The starting design is a 66-residue helical minibinder whose first two helices lie against the target, an SIS domain-containing protein from an unclassified Ensifer.

Target sequence: MREARHDLDLETLRRVVELLARARRIDVYGYGGSGFLAGETQHRLASLGVASVAYSDPTLQMVSAPRLTAEDVFFVLSFSGRTSYLISNMEIAKKAGARIVSISPGGSVVASLADENINLNAYRASTHPLIVPTGRAPMYVMLDVLFALLARKCEEGA

Starting binder sequence: MSYEEFLRAHSDLVDVIFDRFGRDEDSLEIAVDFAQDLLDIINNAENDDELERGLDALERKVERRA

A model of the two together, with the target as the first chain:
């Protein structure tokens, strides 16, 4: 038997939506070696008319991060909250003045560096045979919730 | 339920939840509570049958709340 902690906080979601909706540009950096989540997130941002770029290459992120400004958002997706390349690029973006939004485990290093963090439940995904990789499912749900809210926000501005 | 079917099912359910409850400030907390129920189902299901039943039950709960 397993229990999940509450990960979704409406006030945090509202603040994140406001940051994303007002951003001049959103750089998206994904967890792990695939960058698939970052690319999917960028595609969804683009469909809402939000300027965005997804990075799966830490070297390209290192080139982009110092050029960000206070009008920009550095958007981080991290399952572990401890990836050293990611943390380094977050510090560069923060020094450049960018706002940092993350989805990462509460209490992680990534979460501590972010201006706003949506808590990804820290407990590990089960070895559930159908949900593979199981650790990704909560991230997909959180992104779906976030984009449902963001889409409504963008419609209000139209 | 395959991985792809699972991804589609949860995305459709989130869309329904926020279409019905996400536009009204008074019901927004209801939408977020249903989304948390979805997370709980995903995190606690021990097999495909529990997951499918949980998703079906949540969908019916959302439909009745309208």
């Amino acid at each position: 038997m397993r229990e999940a902690r509450h990960d979704l906080d409406l006030e945090t979601l509202r603040r994140v939506v406001e940051l994303l909706a007002r951003a001049r540009r959103i750089d998206v950096y994904g967890y792990g070696g695939s960058g698939f989540l970052a690319g999917e997130t960028q595609h969804r941002l683009a469909s809402l008319g939000v300027a965005s770029v997804a990075y799966s290459d830490p070297t390209l992120q290192m080139v982009s991060a110092p050029r960000l400004t206070a009008e920009d958002v550095f958007f981080v997706l991290s399952f572990s909250g401890r990836t050293s390349y990611l943390i380094s690029n977050m510090e560069i973006a923060k020094k450049a003045g960018a706002r940092i939004v993350s989805i990462s485990p509460g209490g992680s290093v990534v979460a501590s560096l972010a201006d706003e963090n949506i808590n990804l439940n820290a407990y590990r995904a089960s070895t559930h045979p159908l949900i593979v990789p199981t650790g990704r499912a909560p991230m997909y749900v959180m992104l779906d919730v976030l984009f449902a809210l963001l889409a409504r926000k963008c419609e209000e501005g139209a | 339920m395959s991985y792809e079917e699972f991804l589609r099912a949860h995305s459709d359910l989130v869309d329904v939840i926020f279409d019905r409850f996400g536009r009204d400030e008074d019901s927004l907390e209801i939408a977020v509570d249903f989304a948390q129920d979805l997370l709980d189902i995903i995190n606690n299901a021990e097999n495909d049958d529990e997951l499918e039943r949980g998703l079906d039950a949540l969908e019916r709960k959302v439909e009745r709340r309208a």

In the first helix, binder F6, L7, V14 and F18 follow a target helix from A137 to L149. In the second, binder Q36 hydrogen-bonds to the backbone of target D7 and L8, while binder L39 rests among target L8, P138 and V141. All structures and binding effects described here are computed predictions, and none has been measured.

Trial 1 changes F to I at position 6, Q to I at 36 and L to V at 38, and the modelled interaction gets weaker. Isoleucine cannot make the hydrogen bonds of binder Q36, and binder V32 and L39 also lose contact with target L8. A looser hold on this loop may explain the result.

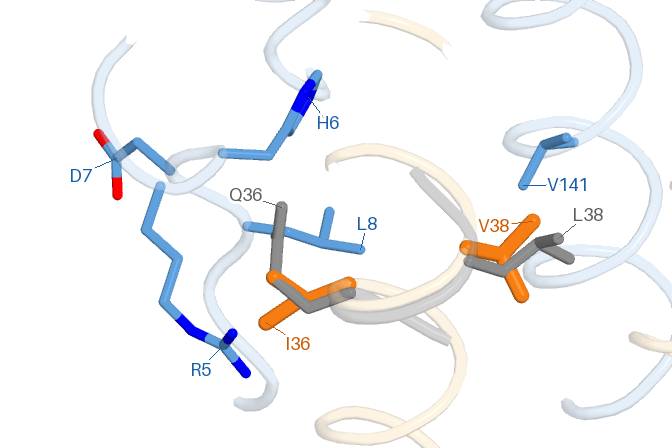
Q to I at 36 and L to V at 38 near target R5 to L8 and V141, with old side chains gray, new ones orange and target residues blue. Here and below, any dashes link polar atoms that lie close in one sampled model; only those that persist from model to model count as bonds in the text.

Trial 2, G to D at position 22 and L to K at 39, is strongly disfavored by the calculation. The binder can no longer be placed reliably. Lysine puts a charge where leucine met nonpolar target L8, P138 and V141, a likely cost, although the aspartate may contribute.

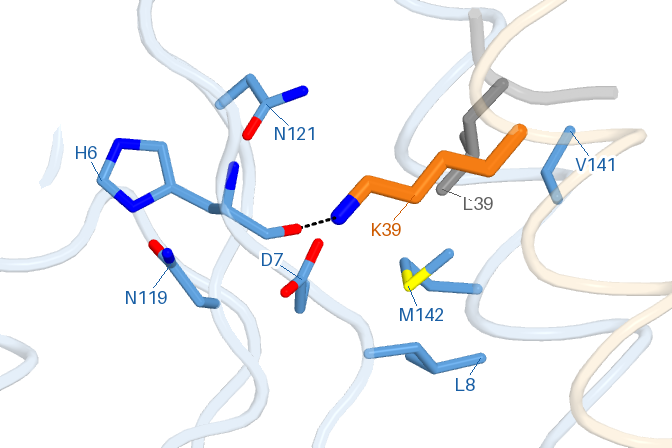
L to K at 39, with target L8, V141 and M142.

With E to R at position 25, L to P at 38 and D to W at 40, trial 3 gives a much weaker modelled interaction. Its binding geometry is uncertain. Proline probably disrupts the second helix, and arginine reverses a charge that paired with target R14.

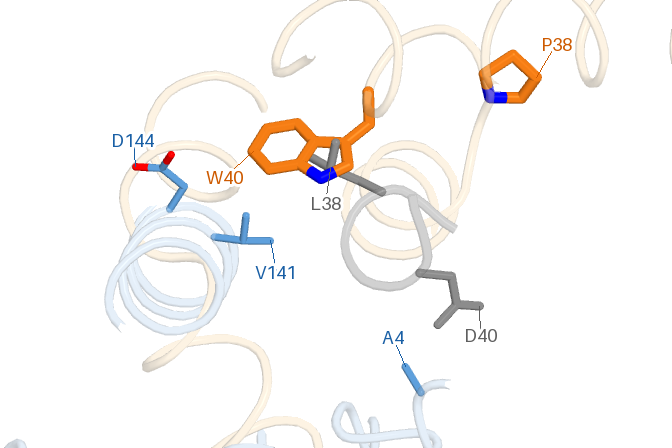
L to P at 38 and D to W at 40, overlaid on the earlier pose beside target A4, V141 and D144.

Trial 4 substitutes S to P at position 11, N to Q at 44 and A to L at 45. The calculation strongly disfavors it, finding no dependable placement. Proline may distort the first helix, and the hydrogen bonds from binder N44 to the backbone of target R2 and E3 are also at risk.

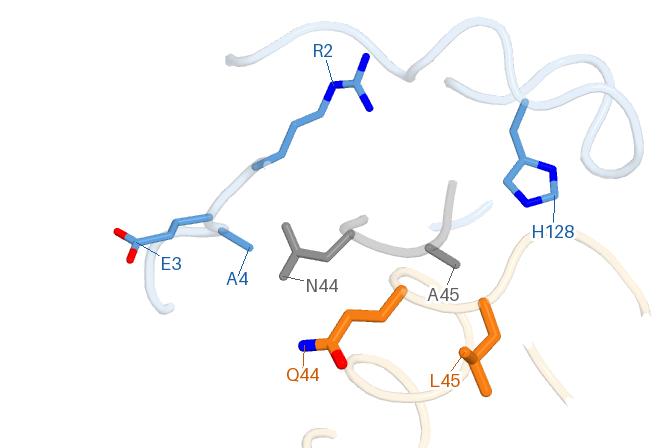
N to Q at 44 and A to L at 45, overlaid on the earlier pose beside target R2, E3 and H128.

In trial 5, Y to G at position 3, E to N at 25 and L to A at 39 make the modelled interaction far weaker. No convincing complex emerges, plausibly because the substitutions remove a ring against target V132, a charge facing target R14 and most of a well-packed leucine.

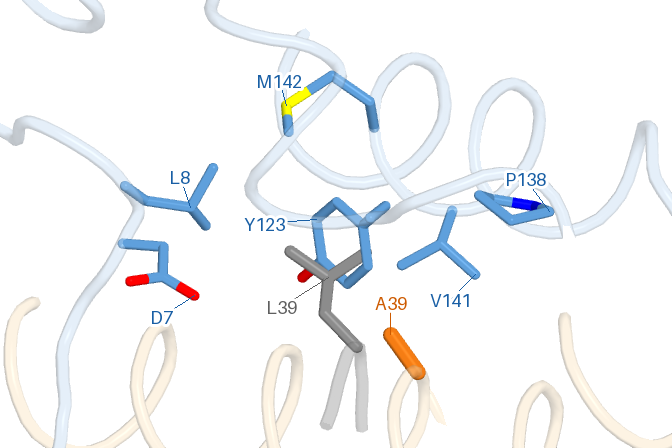
L to A at 39, with target L8, P138 and V141.

Trial 6 changes S to R at position 11 and N to G at 43, and the modelled interaction gets stronger. Binder S11 only grazed target D144, whereas the long, positive arginine forms a salt bridge with it. This seems to outweigh the like charge of nearby target R44 and the packing that binder position 43 loses against target Y123. The variant becomes the incumbent, the design that subsequent trials build on.

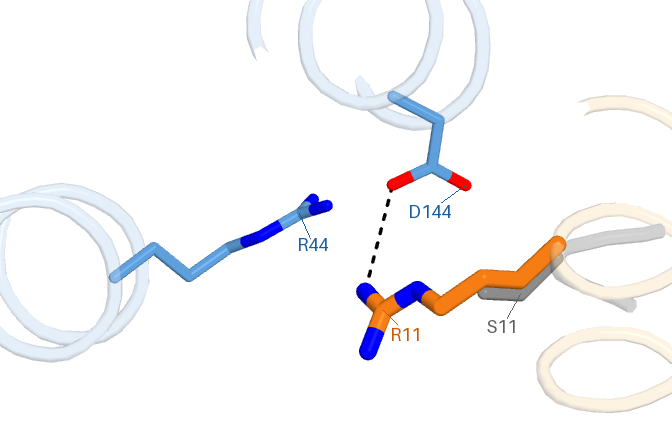
S to R at 11, with target R44 and D144.

Trial 7 combines E to Q at position 29, Q to N at 36 and E to R at 46, and is favored by the calculation. In the incumbent, binder Q36 had shifted toward target R5 and H6. The shorter asparagine restores hydrogen bonds to the backbone of target D7 and L8, while binder Q29 settles against target L10. These gains may offset the loss of salt bridges to target R5. All three substitutions are kept.

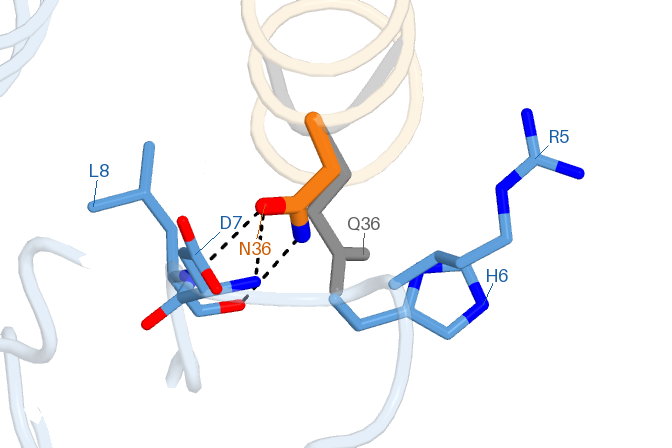
Q to N at 36, with target R5 to L8.

The substitutions of trial 8, L to F at position 28, N to D at 36 and D to T at 40, weaken the modelled interaction. Binder D36 keeps the backbone hydrogen bonds and F28 adds contact with target R152. The cost may lie in the lost salt bridge from binder position 40 to target R5, or in placing a negative charge near target D7.

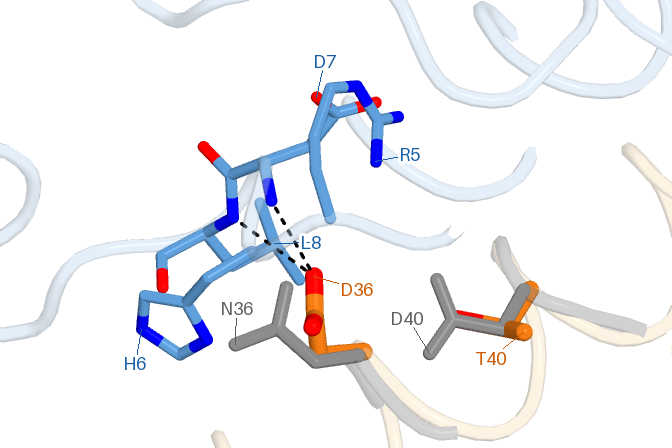
N to D at 36 and D to T at 40, with target R5 to L8.

Trial 9 makes S to N at position 2, L to F at 39 and N to G at 44, a set the calculation disfavors. Phenylalanine keeps the leucine's partners and adds target H6, but binder Q29 and V32 lose target L10 and L13, respectively. The larger ring may be displacing the helix.

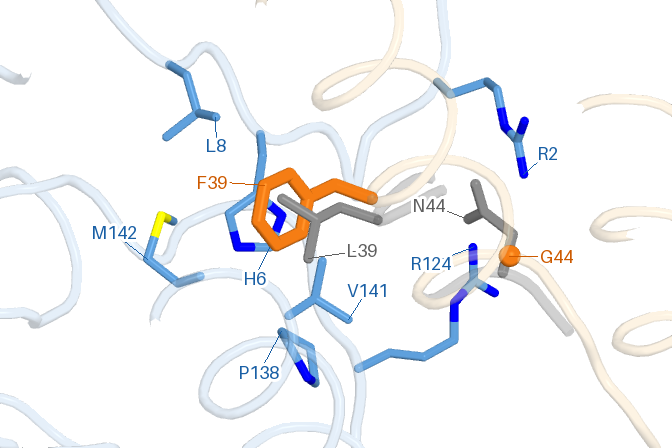
L to F at 39 and N to G at 44, with target H6, L8, R124, P138 and V141.

For trial 10, Y to R at position 3, L to A at 7 and L to V at 39, the modelled interaction is weaker. Binder positions 3 and 7 let go of target L130 and Y140, and valine reaches only target V141. The loss of nonpolar packing, spread over all three sites, is the probable cause.

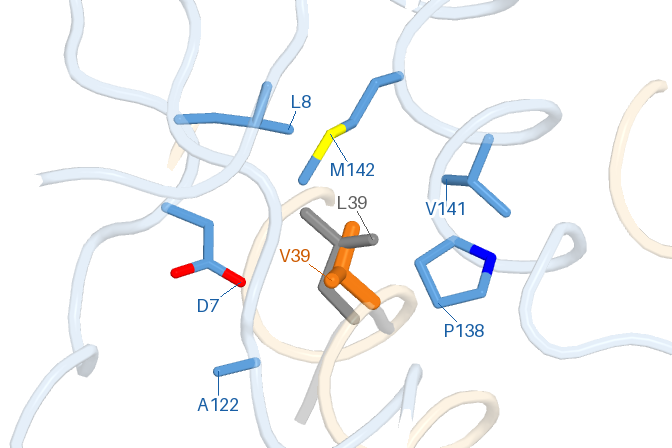
L to V at 39, with target L8, P138, V141 and M142.

Trial 11, N to A at position 36 and L to M at 38, is disfavored by the calculation. Methionine still meets target V141, but alanine cannot hydrogen-bond to the target loop as asparagine did, which again suggests that this polar contact matters. Binder H10 also loses its bond to target D144.

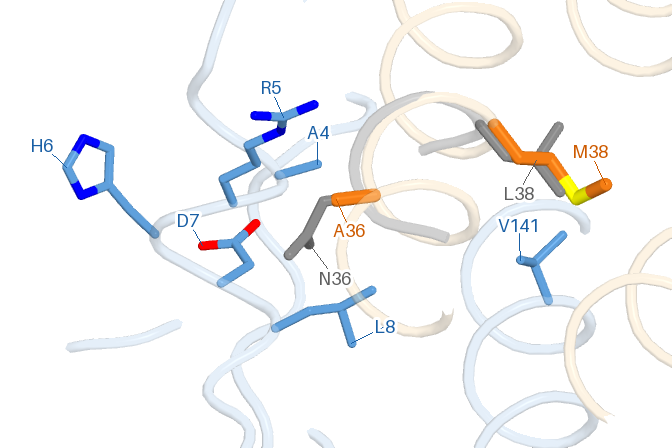
N to A at 36 and L to M at 38, with target A4 to L8 and V141.

Trial 12 introduces H to A at position 10, G to L at 22 and L to E at 28, and the modelled interaction strengthens. Where glycine offered no side chain, binder L22 covers target A148, L149 and R152. Binder E28 still touches target L10 and adds salt bridges to target R14 and R152. Together these apparently outweigh the histidine's lost contacts with target V141 and D144, and the variant is the new incumbent.

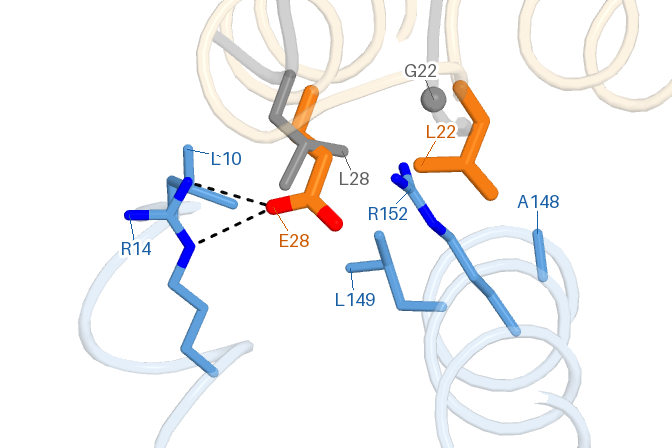
G to L at 22 and L to E at 28, with target L10, R14, A148, L149 and R152.

After R to E at position 23 and E to F at 28 in trial 13, the modelled interaction is essentially unchanged. Binder F28 trades the salt bridges for packing against target R14, L149 and R152, suggesting that either chemistry can serve here. The incumbent stays.

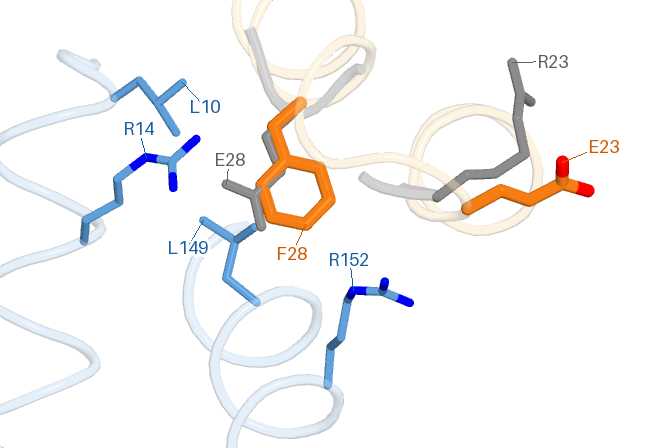
E to F at 28 and R to E at 23, with target L10, R14, L149 and R152.

Trial 14 changes E to A at position 4, D to E at 40, N to E at 44 and D to N at 48. The calculation favors it, and all four are carried forward. None of the new side chains makes a firm contact, and although binder L51 now touches target T134, the contacts leave the gain largely unexplained.

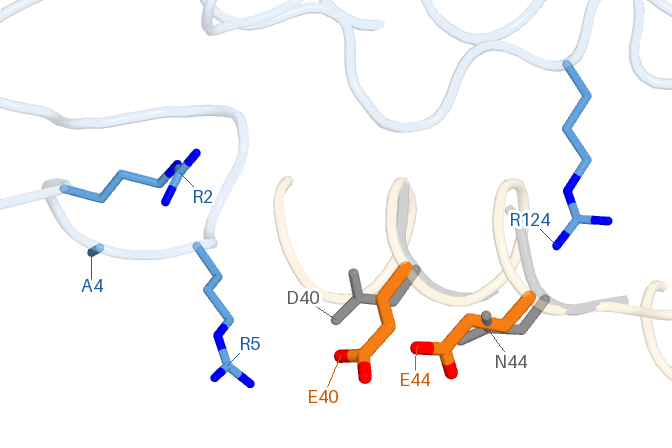
D to E at 40 and N to E at 44, with target R2, A4, R5 and R124.

In trial 15, F to L at position 6, D to R at 12 and A to S at 66 leave the modelled interaction about level. Binder L6 gives up the ring's contacts with target T134 and A137, so these appear dispensable in this setting. The incumbent is retained.

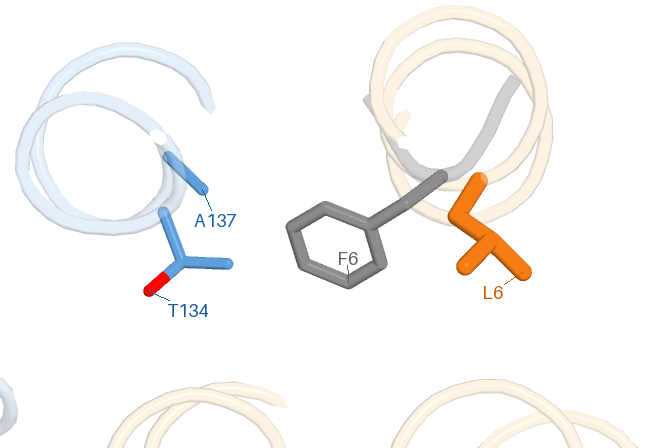
F to L at 6, with target T134 and A137.

Trial 16 combines V to N at position 14, L to I at 22, G to I at 43 and A to Y at 45, and the modelled interaction gets much weaker. Binder I22 keeps the leucine's partners. Likelier causes are polar binder N14, which loses the valine's packing against target V141 and D144, and bulky I43, which loses the glycine's backbone hydrogen bond to target R124.

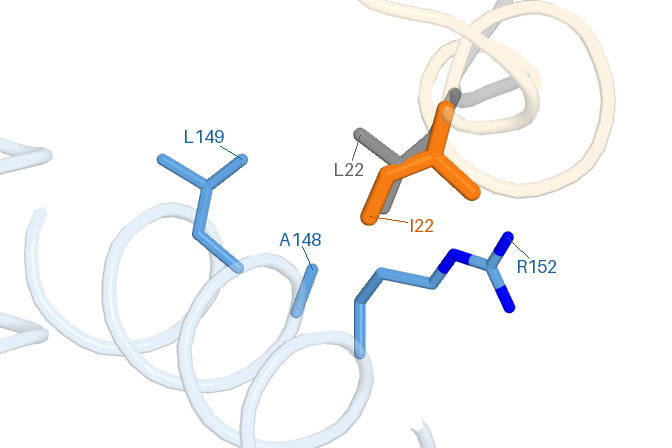
L to I at 22, with target A148, L149 and R152.

The best design is the incumbent from trial 14, which also carries the substitutions of trials 6, 7 and 12. Its interface is modelled with confidence, and its predicted interaction is far stronger than that of the starting design.

Final binder sequence: MSYAEFLRAARDLVDVIFDRFLRDEDSEQIAVDFANDLLEIIGEARNNDELERGLDALERKVERRA

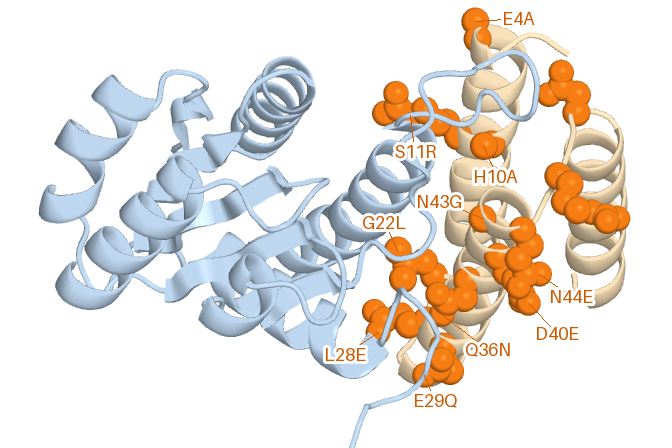
The final complex, with the target pale blue, the binder pale orange and side chains that differ from the start as orange spheres.

Because the substitutions came in groups, preferences at single positions remain inferences. The predictions favor nonpolar side chains at binder positions 7, 14, 18, 22 and 38, covering the target helix from A137 to R152. They favor leucine at binder position 39, between target L8, P138 and V141, since every variant with a smaller, larger or charged residue there fares worse.

Around this core, the preferred binder has asparagine at 36 for the backbone of target D7 and L8, arginine at 11 for target E40 and D144, and glycine at 43 beside target R124. Glutamate at binder position 28 pairs with target R14 and R152, though phenylalanine can be tolerated there. The calculations argue against proline within the binding helices, stripping away nonpolar contacts, and a side chain at binder position 36 that cannot hydrogen-bond.